Q: What is the target, and where does the binder sit on it?

A: The target is acyl-coenzyme A thioesterase 13 from Chromadorea, a class of nematodes. The site spans helices, adjoining strands and loops, and the C-terminal tail. All structures and binding effects here are computed, with nothing made or measured.

Q: The target sequence is: MASKYMQLAKEIVKNFGNKGNFAGVAGAGNCRAIHAEEGNIRVEFEVEKDQTNHFETLHGGCTATLIDNYTTAALLLTKQARPGVSVDLHVTYLSAAKIGETLVLDSTVTKQGRTLAFTKAELYRKRDNVMIATGVHTKAFPAMKKSE

The starting minibinder, 71 residues long, is: DRYYRRLFRRKFREKYGDKADDVKIKSVAWMSPAIVIVDGVLPNEDDPDEPLLYRLVIDYDHGLPVIRQTN

This is the structural model for those sequences.
């Protein structure tokens, strides 16, 4: 039985796969939501060939794109429901992940104020909990301009 | 903003049904050139002092429209 946050998380994941979406190119729409609550989304996925470099390991740019998407998703799971504009995205690459490995991406809002939000992500291999990458993503909420 | 008001009502109807005709769209606003926020209100029959709040988030950088209740 899915909570309201889990239902929203599944909708967000599906939308990441929409046509013409760069998140879909990185495979964000092929993830499965396994946990969701306010300000937190955890998904899992298997590394696919089109996410890899020539050595058949997960491409660092793909990792960064997934972290960007899922830390934004975590913000959409807050009461404020604001995706924000990226200010800083920092990714630390710790271990390689190979085609067919199941990875978990756990994304969390660590603090949200009126003008800034701070988020983090952990990407780890499900089999043995080896950390593949970590990220921090700072989002800003500029003053909104109403439609004229 | 007519396009975004129509999009809000369509997305509301797809997810929440025929109460889409009762929702009142309160604002259409831009957070950035790529992000549009549309806010709407529906009367709360169970608690008239606490209207139901809905938000459509359109984020072209992440390929979203997502509509949700915020309260």
């Amino acid at each position: 039985m899915a909570s309201k946050y889990m239902q929203l998380a599944k909708e967000i994941v599906k939308n990441f796969g929409n046509k013409g979406n760069f998140a879909g190119v990185a495979g964000a729409g092929n993830c499965r939501a396994i946990h969701a609550e306010e300000g937190n989304i955890r998904v899992e996925f298997e590394v696919e060939k089109d996410q890899t470099n020539h050595f058949e390991t997960l491409h660092g740019g793909c990792t960064a794109t997934l972290i960007d998407n899922y830390t934004t998703a975590a913000l959409l799971l807050t009461k404020q429901a604001r995706p924000g504009v990226s200010v800083d995205l920092h990714v630390t690459y710790l271990s390689a992940a190979k085609i067919g490995e199941t990875l978990v991406l756990d994304s969390t809002v660590t603090k949200q104020g009126r003008t800034l939000a701070f988020t983090k992500a952990e990407l780890y291999r499900k089999r043995d909990n080896v950390m593949i990458a970590t990220g921090v993503h700072t989002k800003a909420f500029p003053a909104m301009k109403k439609s004229e | 903003d007519r396009y975004y008001r129509r999009l809000f009502r369509r997305k509301f109807r797809e997810k929440y049904g025929d109460k889409a005709d009762d929702v009142k769209i309160k604002s259409v606003a831009w957070m950035s050139p790529a992000i549009v926020i549309v806010d709407g209100v529906l009367p709360n029959e169970d608690d008239p002092d606490e209207p139901l709040l809905y938000r459509l988030v359109i984020d072209y950088d992440h390929g979203l429209p997502v509509i949700r209740q915020t309260n």

How do they meet?

A: The binder's first strand pairs with the target's tail, its middle strands cover the loop around target Pro83, and its fourth strand lies along the target's N-terminal helix. Each candidate is built on and compared with the running best, initially this design.

Q: What does S32M do in the first strand?

A: Predicted affinity falls. Binder Ser32 only grazes target Val85, and methionine adds just a glancing touch on target Pro142, while binder Asp1 and Val28 lose their packing against target Ser147. The longer hydrophobic chain apparently finds no pocket, and the mutation is dropped.

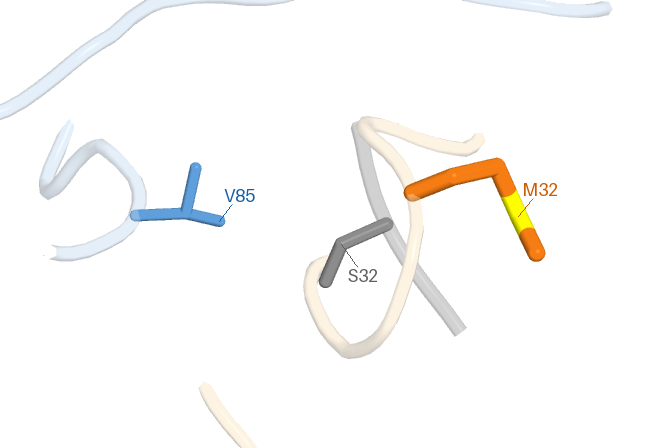
S32M beside target Val85, with the old side chain gray, the new one orange and target residues blue. The close-ups each come from a single predicted structure, whose polar contacts are dashed; the text follows the consensus of the predictions, so the two can differ.

Q: What about V28Q+W30I, on the same strand?

A: The predicted effect is negative, so neither is kept. Both positions retain their backbone hydrogen bonds to the target's tail. Binder Gln28 trades valine's packing on target Ser147 for a hydrogen bond, and binder Ile30 now rests against that serine. These contacts don't readily explain the decline.

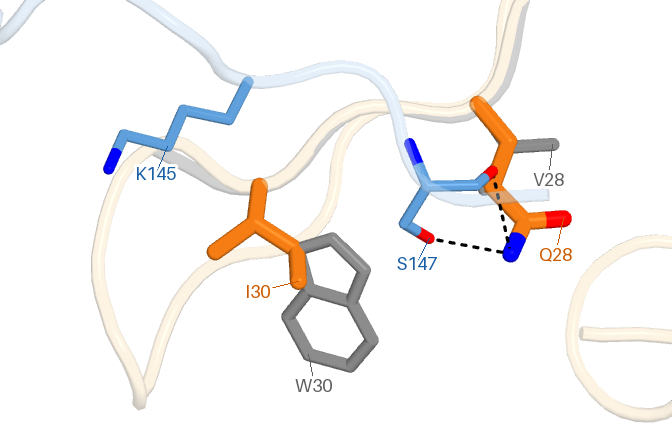
V28Q+W30I with target Lys145 and Ser147.

Q: And V28Q+G63Y?

A: Predicted affinity is far lower, and the candidate is discarded. Binder Gln28 again hydrogen-bonds to target Ser147. In the fourth strand, tyrosine presses against target Gly20 and Asn21 where glycine made little contact, and binder Pro65 loses its backbone hydrogen bond to target Asn15. The ring may displace the strand, though neither mutation is seen alone.

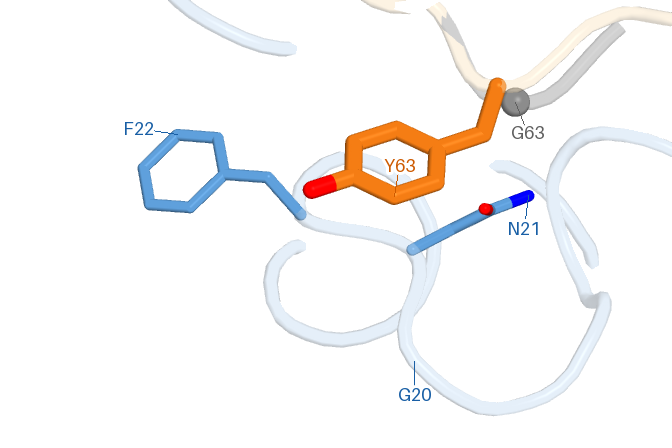
G63Y with target Gly20, Asn21 and Phe22.

Q: How does K15Q+R68K fare?

A: It is predicted to impair binding severely. In the running best, Lys15 on the binder's helix forms a salt bridge with target Glu11. Binder Arg68, in the fourth strand, lies against target Leu8 and Ala81 and hydrogen-bonds to the backbone of target Leu76 and Thr78. The candidate cannot be placed reliably, so losing those polar links is only a possible cause. Both mutations are left behind.

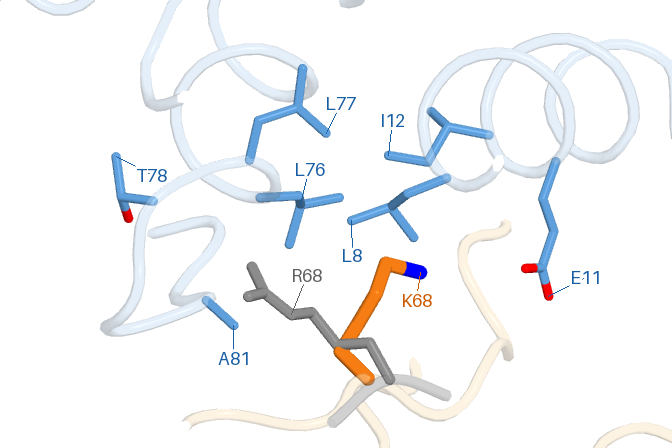
R68K laid onto the earlier design's pose, near target Leu8, Leu76, Thr78 and Ala81.

Q: What happens with V66E?

A: Predicted affinity falls sharply, so valine stays. Binder Val66 gives the fourth strand a hydrophobic contact with target Ile12. No dependable arrangement emerges with glutamate, but a charge would plausibly be costly to bury there, especially near target Glu11.

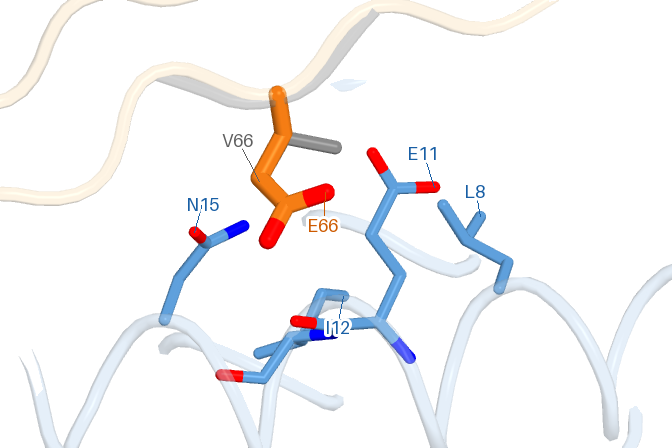
V66E laid onto the earlier design's pose, near target Leu8, Glu11, Ile12 and Asn15.

Q: What does D59E do in the third strand?

A: The predicted effect is strongly negative, and aspartate is retained. Binder Asp59 sits against target Pro83, whereas the candidate's binding position is uncertain. Since the charge is unchanged, the likely difficulty is fitting glutamate's extra methylene group.

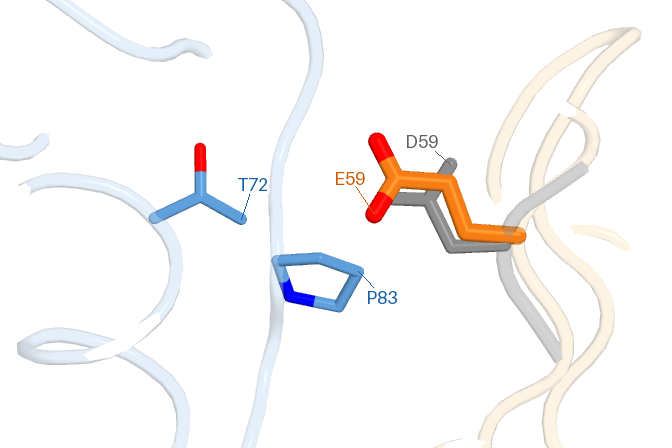
D59E laid onto the earlier design's pose, near target Thr72 and Pro83.

Q: How about A29V+T70L?

A: Predicted affinity is about the same, so the starting design remains the running best. Binder Ala29 touches target Met144 and Lys146, and valine extends that to Lys145. At binder loop position 70, either side chain merely brushes target Lys79 and Ala81. The added hydrophobic surface may bury too little to matter.

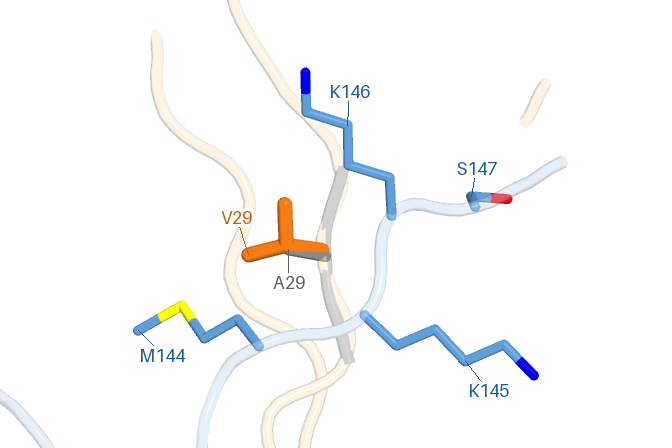
A29V with target Met144, Lys145, Lys146 and Ser147.

Q: What comes of M31E+P65V?

A: Predicted affinity rises, and this becomes the running best. Binder Met31 lies against target Arg82, Gly84, Phe141 and Met144. Glutamate instead forms a salt bridge with Arg82 and a hydrogen bond to the Gly84 backbone, and touches target Pro142. Binder Val65 keeps proline's backbone bond to target Asn15, while binder Gly63 gains one to target Asn21. Charge pairing and a more regular fourth strand could both help, but their shares can't be separated.

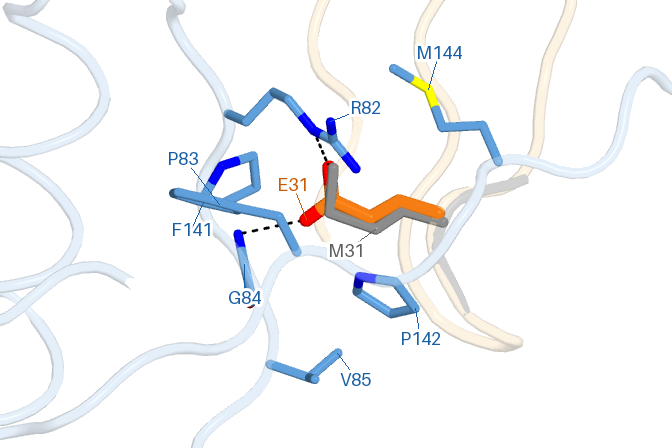
M31E with target Arg82, Gly84, Phe141, Pro142 and Met144.

Q: On that background, what does I35K+H62Y do?

A: Predicted affinity holds roughly level, and neither is adopted. In the second strand, lysine exchanges isoleucine's contact with target Pro83 for Gly84 and Val85. In the binder's loop, Tyr62 preserves histidine's hydrogen bonds to target Asp68 and Thr72 and adds one to Lys139. Either polar ring seems to fit, although opposing effects could be cancelling.

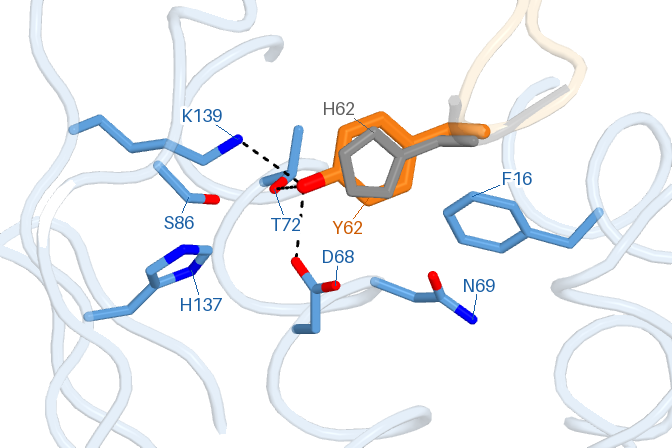
H62Y with target Asp68, Asn69, Thr72 and Lys139.

Q: And S27E+W30N?

A: The predicted effect is about neutral, leaving the running best in place. Binder Glu27 makes fuller contact with target Lys146 than serine does, but forms no salt bridge. Binder Asn30 keeps the backbone pairing with target Lys145, which appears not to need tryptophan's ring.

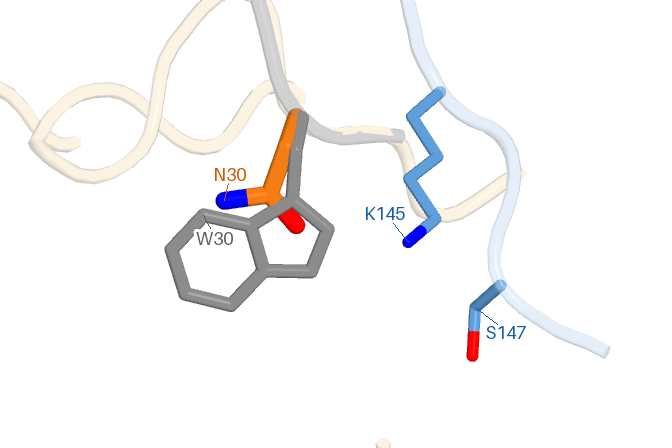
W30N with target Lys145 and Ser147.

Q: What about I67L+Q69N in the fourth strand?

A: There is little change in predicted affinity, and the pair isn't kept. Binder position 67 skims target Glu11 with either residue, and position 69 gives up only a faint contact with target Lys4. Both side chains seem peripheral.

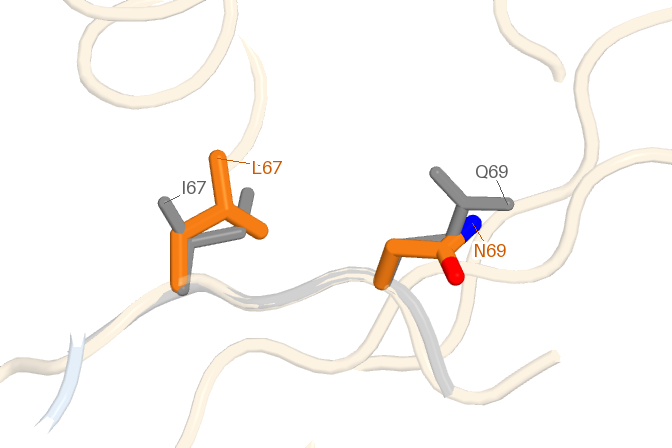
I67L+Q69N, with no target residue close enough to be drawn.

Q: How does S32N turn out?

A: Predicted affinity is lower, so serine stays. Asparagine reaches target Val85 more fully, but binder Glu31 loses its packing against target Arg82, as does binder Leu64 against target Ile12. Together with S32M, this suggests that a larger residue here disturbs contacts elsewhere.

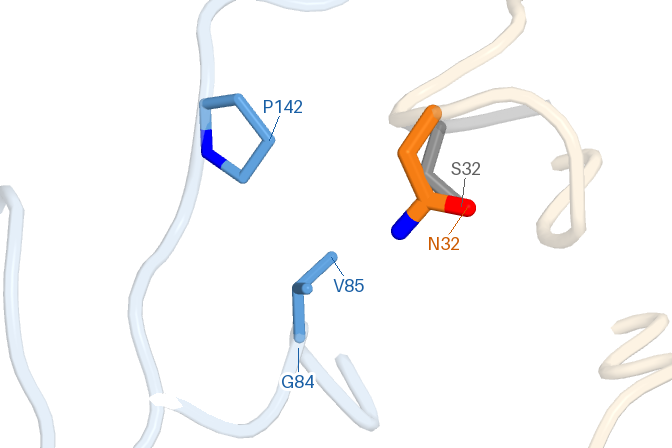
S32N with target Gly84, Val85 and Pro142.

Q: What is the effect of D1G+I35W?

A: The pair is predicted to impair binding and is set aside. Glycine removes binder Asp1's hydrogen bond to target Ser147. Where isoleucine meets only target Pro83, tryptophan also spreads over Arg82, Gly84, Phe141 and Met144. Meanwhile binder Glu31 loses its salt bridge and its hydrogen bond to the target backbone. The ring may crowd out the glutamate, though D1G could contribute too.

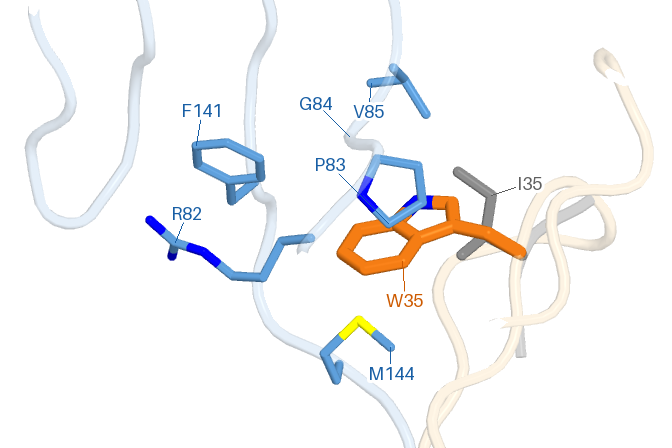
I35W with target Arg82, Pro83, Gly84, Phe141 and Met144.

Q: What does R68T do?

A: Predicted affinity is higher, making this the running best. Threonine gives up arginine's hydrogen bonds to the target backbone but still touches target Leu8, and it removes a positive charge from beside target Lys4. Binder Val66 now settles against target Leu8 and Ile12, and the backbone of binder Gln69 hydrogen-bonds to Lys4. A short, neutral, strand-favoring residue probably lets the strand sit closer to the helix. The earlier lysine keeps the charge, but its result is entangled with K15Q.

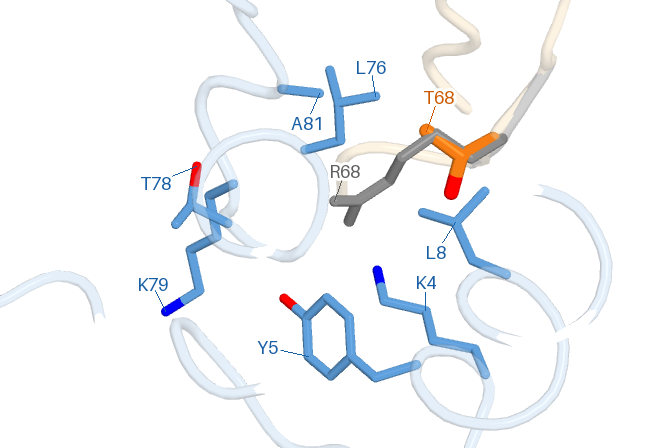
R68T with target Lys4, Leu8, Leu76 and Thr78.

Q: From there, how does H62T+L64T fare?

A: Predicted affinity falls, and both are rejected. Binder Thr62 touches target Phe16 but lacks histidine's hydrogen bonds to target Asp68 and Thr72. Binder Leu64 nestles against target Ile12, Asn15 and Phe16, a patch threonine hardly reaches. Both replacements look too short, and either could be responsible.

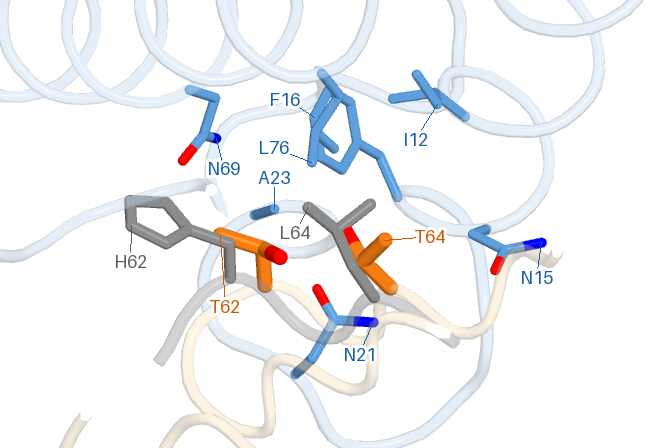
H62T+L64T with target Ile12, Asn15, Phe16 and Asn69.

Q: What about R55T in the third strand?

A: The predicted effect is negative, so arginine remains. Binder Arg55 hydrogen-bonds to the backbone of target Gln80 and leans on Ala81, while threonine makes no lasting contact. Those interactions apparently outweigh any repulsion from nearby target Arg82.

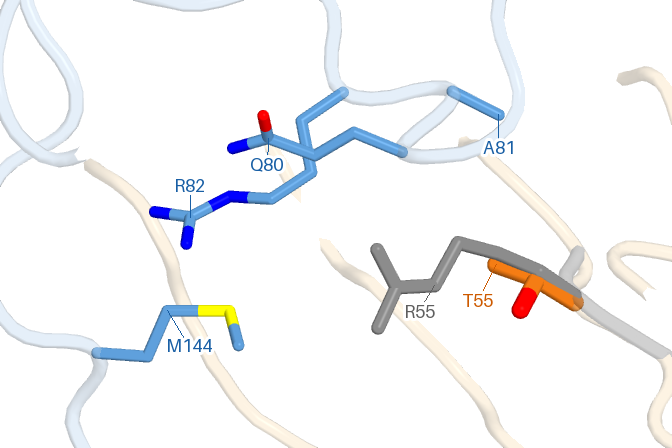
R55T with target Gln80, Ala81, Arg82 and Met144.

Q: And E31Q?

A: Predicted affinity is essentially unchanged, and glutamate is kept. Glutamine loses the salt bridge to target Arg82 and the hydrogen bond to Gly84, resting instead against target Phe141 and Met144. Binder Arg55 also no longer sits close to target Arg82. These changes may offset each other, so the salt bridge doesn't appear essential.

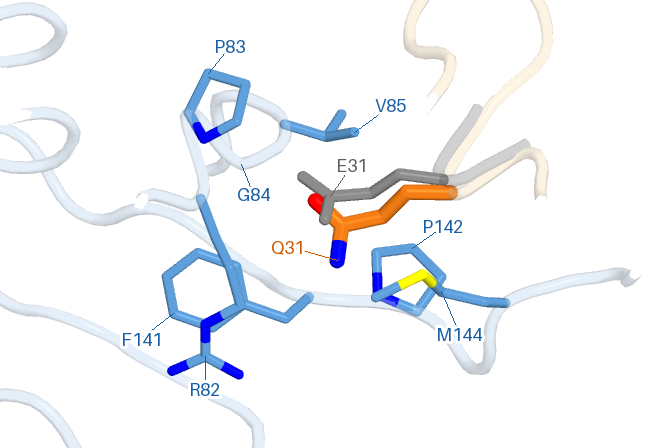
E31Q with target Arg82, Gly84, Phe141 and Met144.

Q: Which design is best overall?

A: It carries M31E+P65V+R68T. Its predicted affinity is far higher than the starting design's, and its interface is modelled with confidence. Its sequence is: DRYYRRLFRRKFREKYGDKADDVKIKSVAWESPAIVIVDGVLPNEDDPDEPLLYRLVIDYDHGLVVITQTN

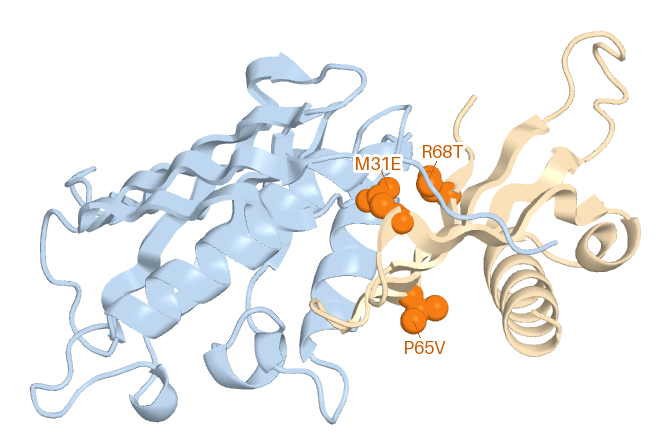
The final complex, with the target pale blue, the binder pale orange and the side chains of M31E+P65V+R68T as orange spheres.

Q: What does this target want from a binder?

A: Along the target's N-terminal helix, the predictions favor a close-fitting strand: hydrophobic Leu64 and Val66 on the binder, short neutral Thr68, and backbone hydrogen bonds from Gly63, Val65 and Gln69. Binder Lys15 supplies a positive partner for target Glu11.

Around the target's Pro83 loop, they favor the long reach of binder Arg55, compact Asp59, and glutamate or glutamine at position 31, with binder Ile35 and Val57 providing packing. Binder position 62 suits a polar ring that reaches target Asp68 and Thr72. The target's tail is held largely by backbone pairing with binder positions 28 and 30.

On the binder, the predictions argue against enlarging Ser32 or Asp59, putting an acid at 66, or shortening Arg55. Less certainly, because the mutations come in pairs, they also disfavor bulky rings at 35 and 63 and short polar residues at 62 and 64.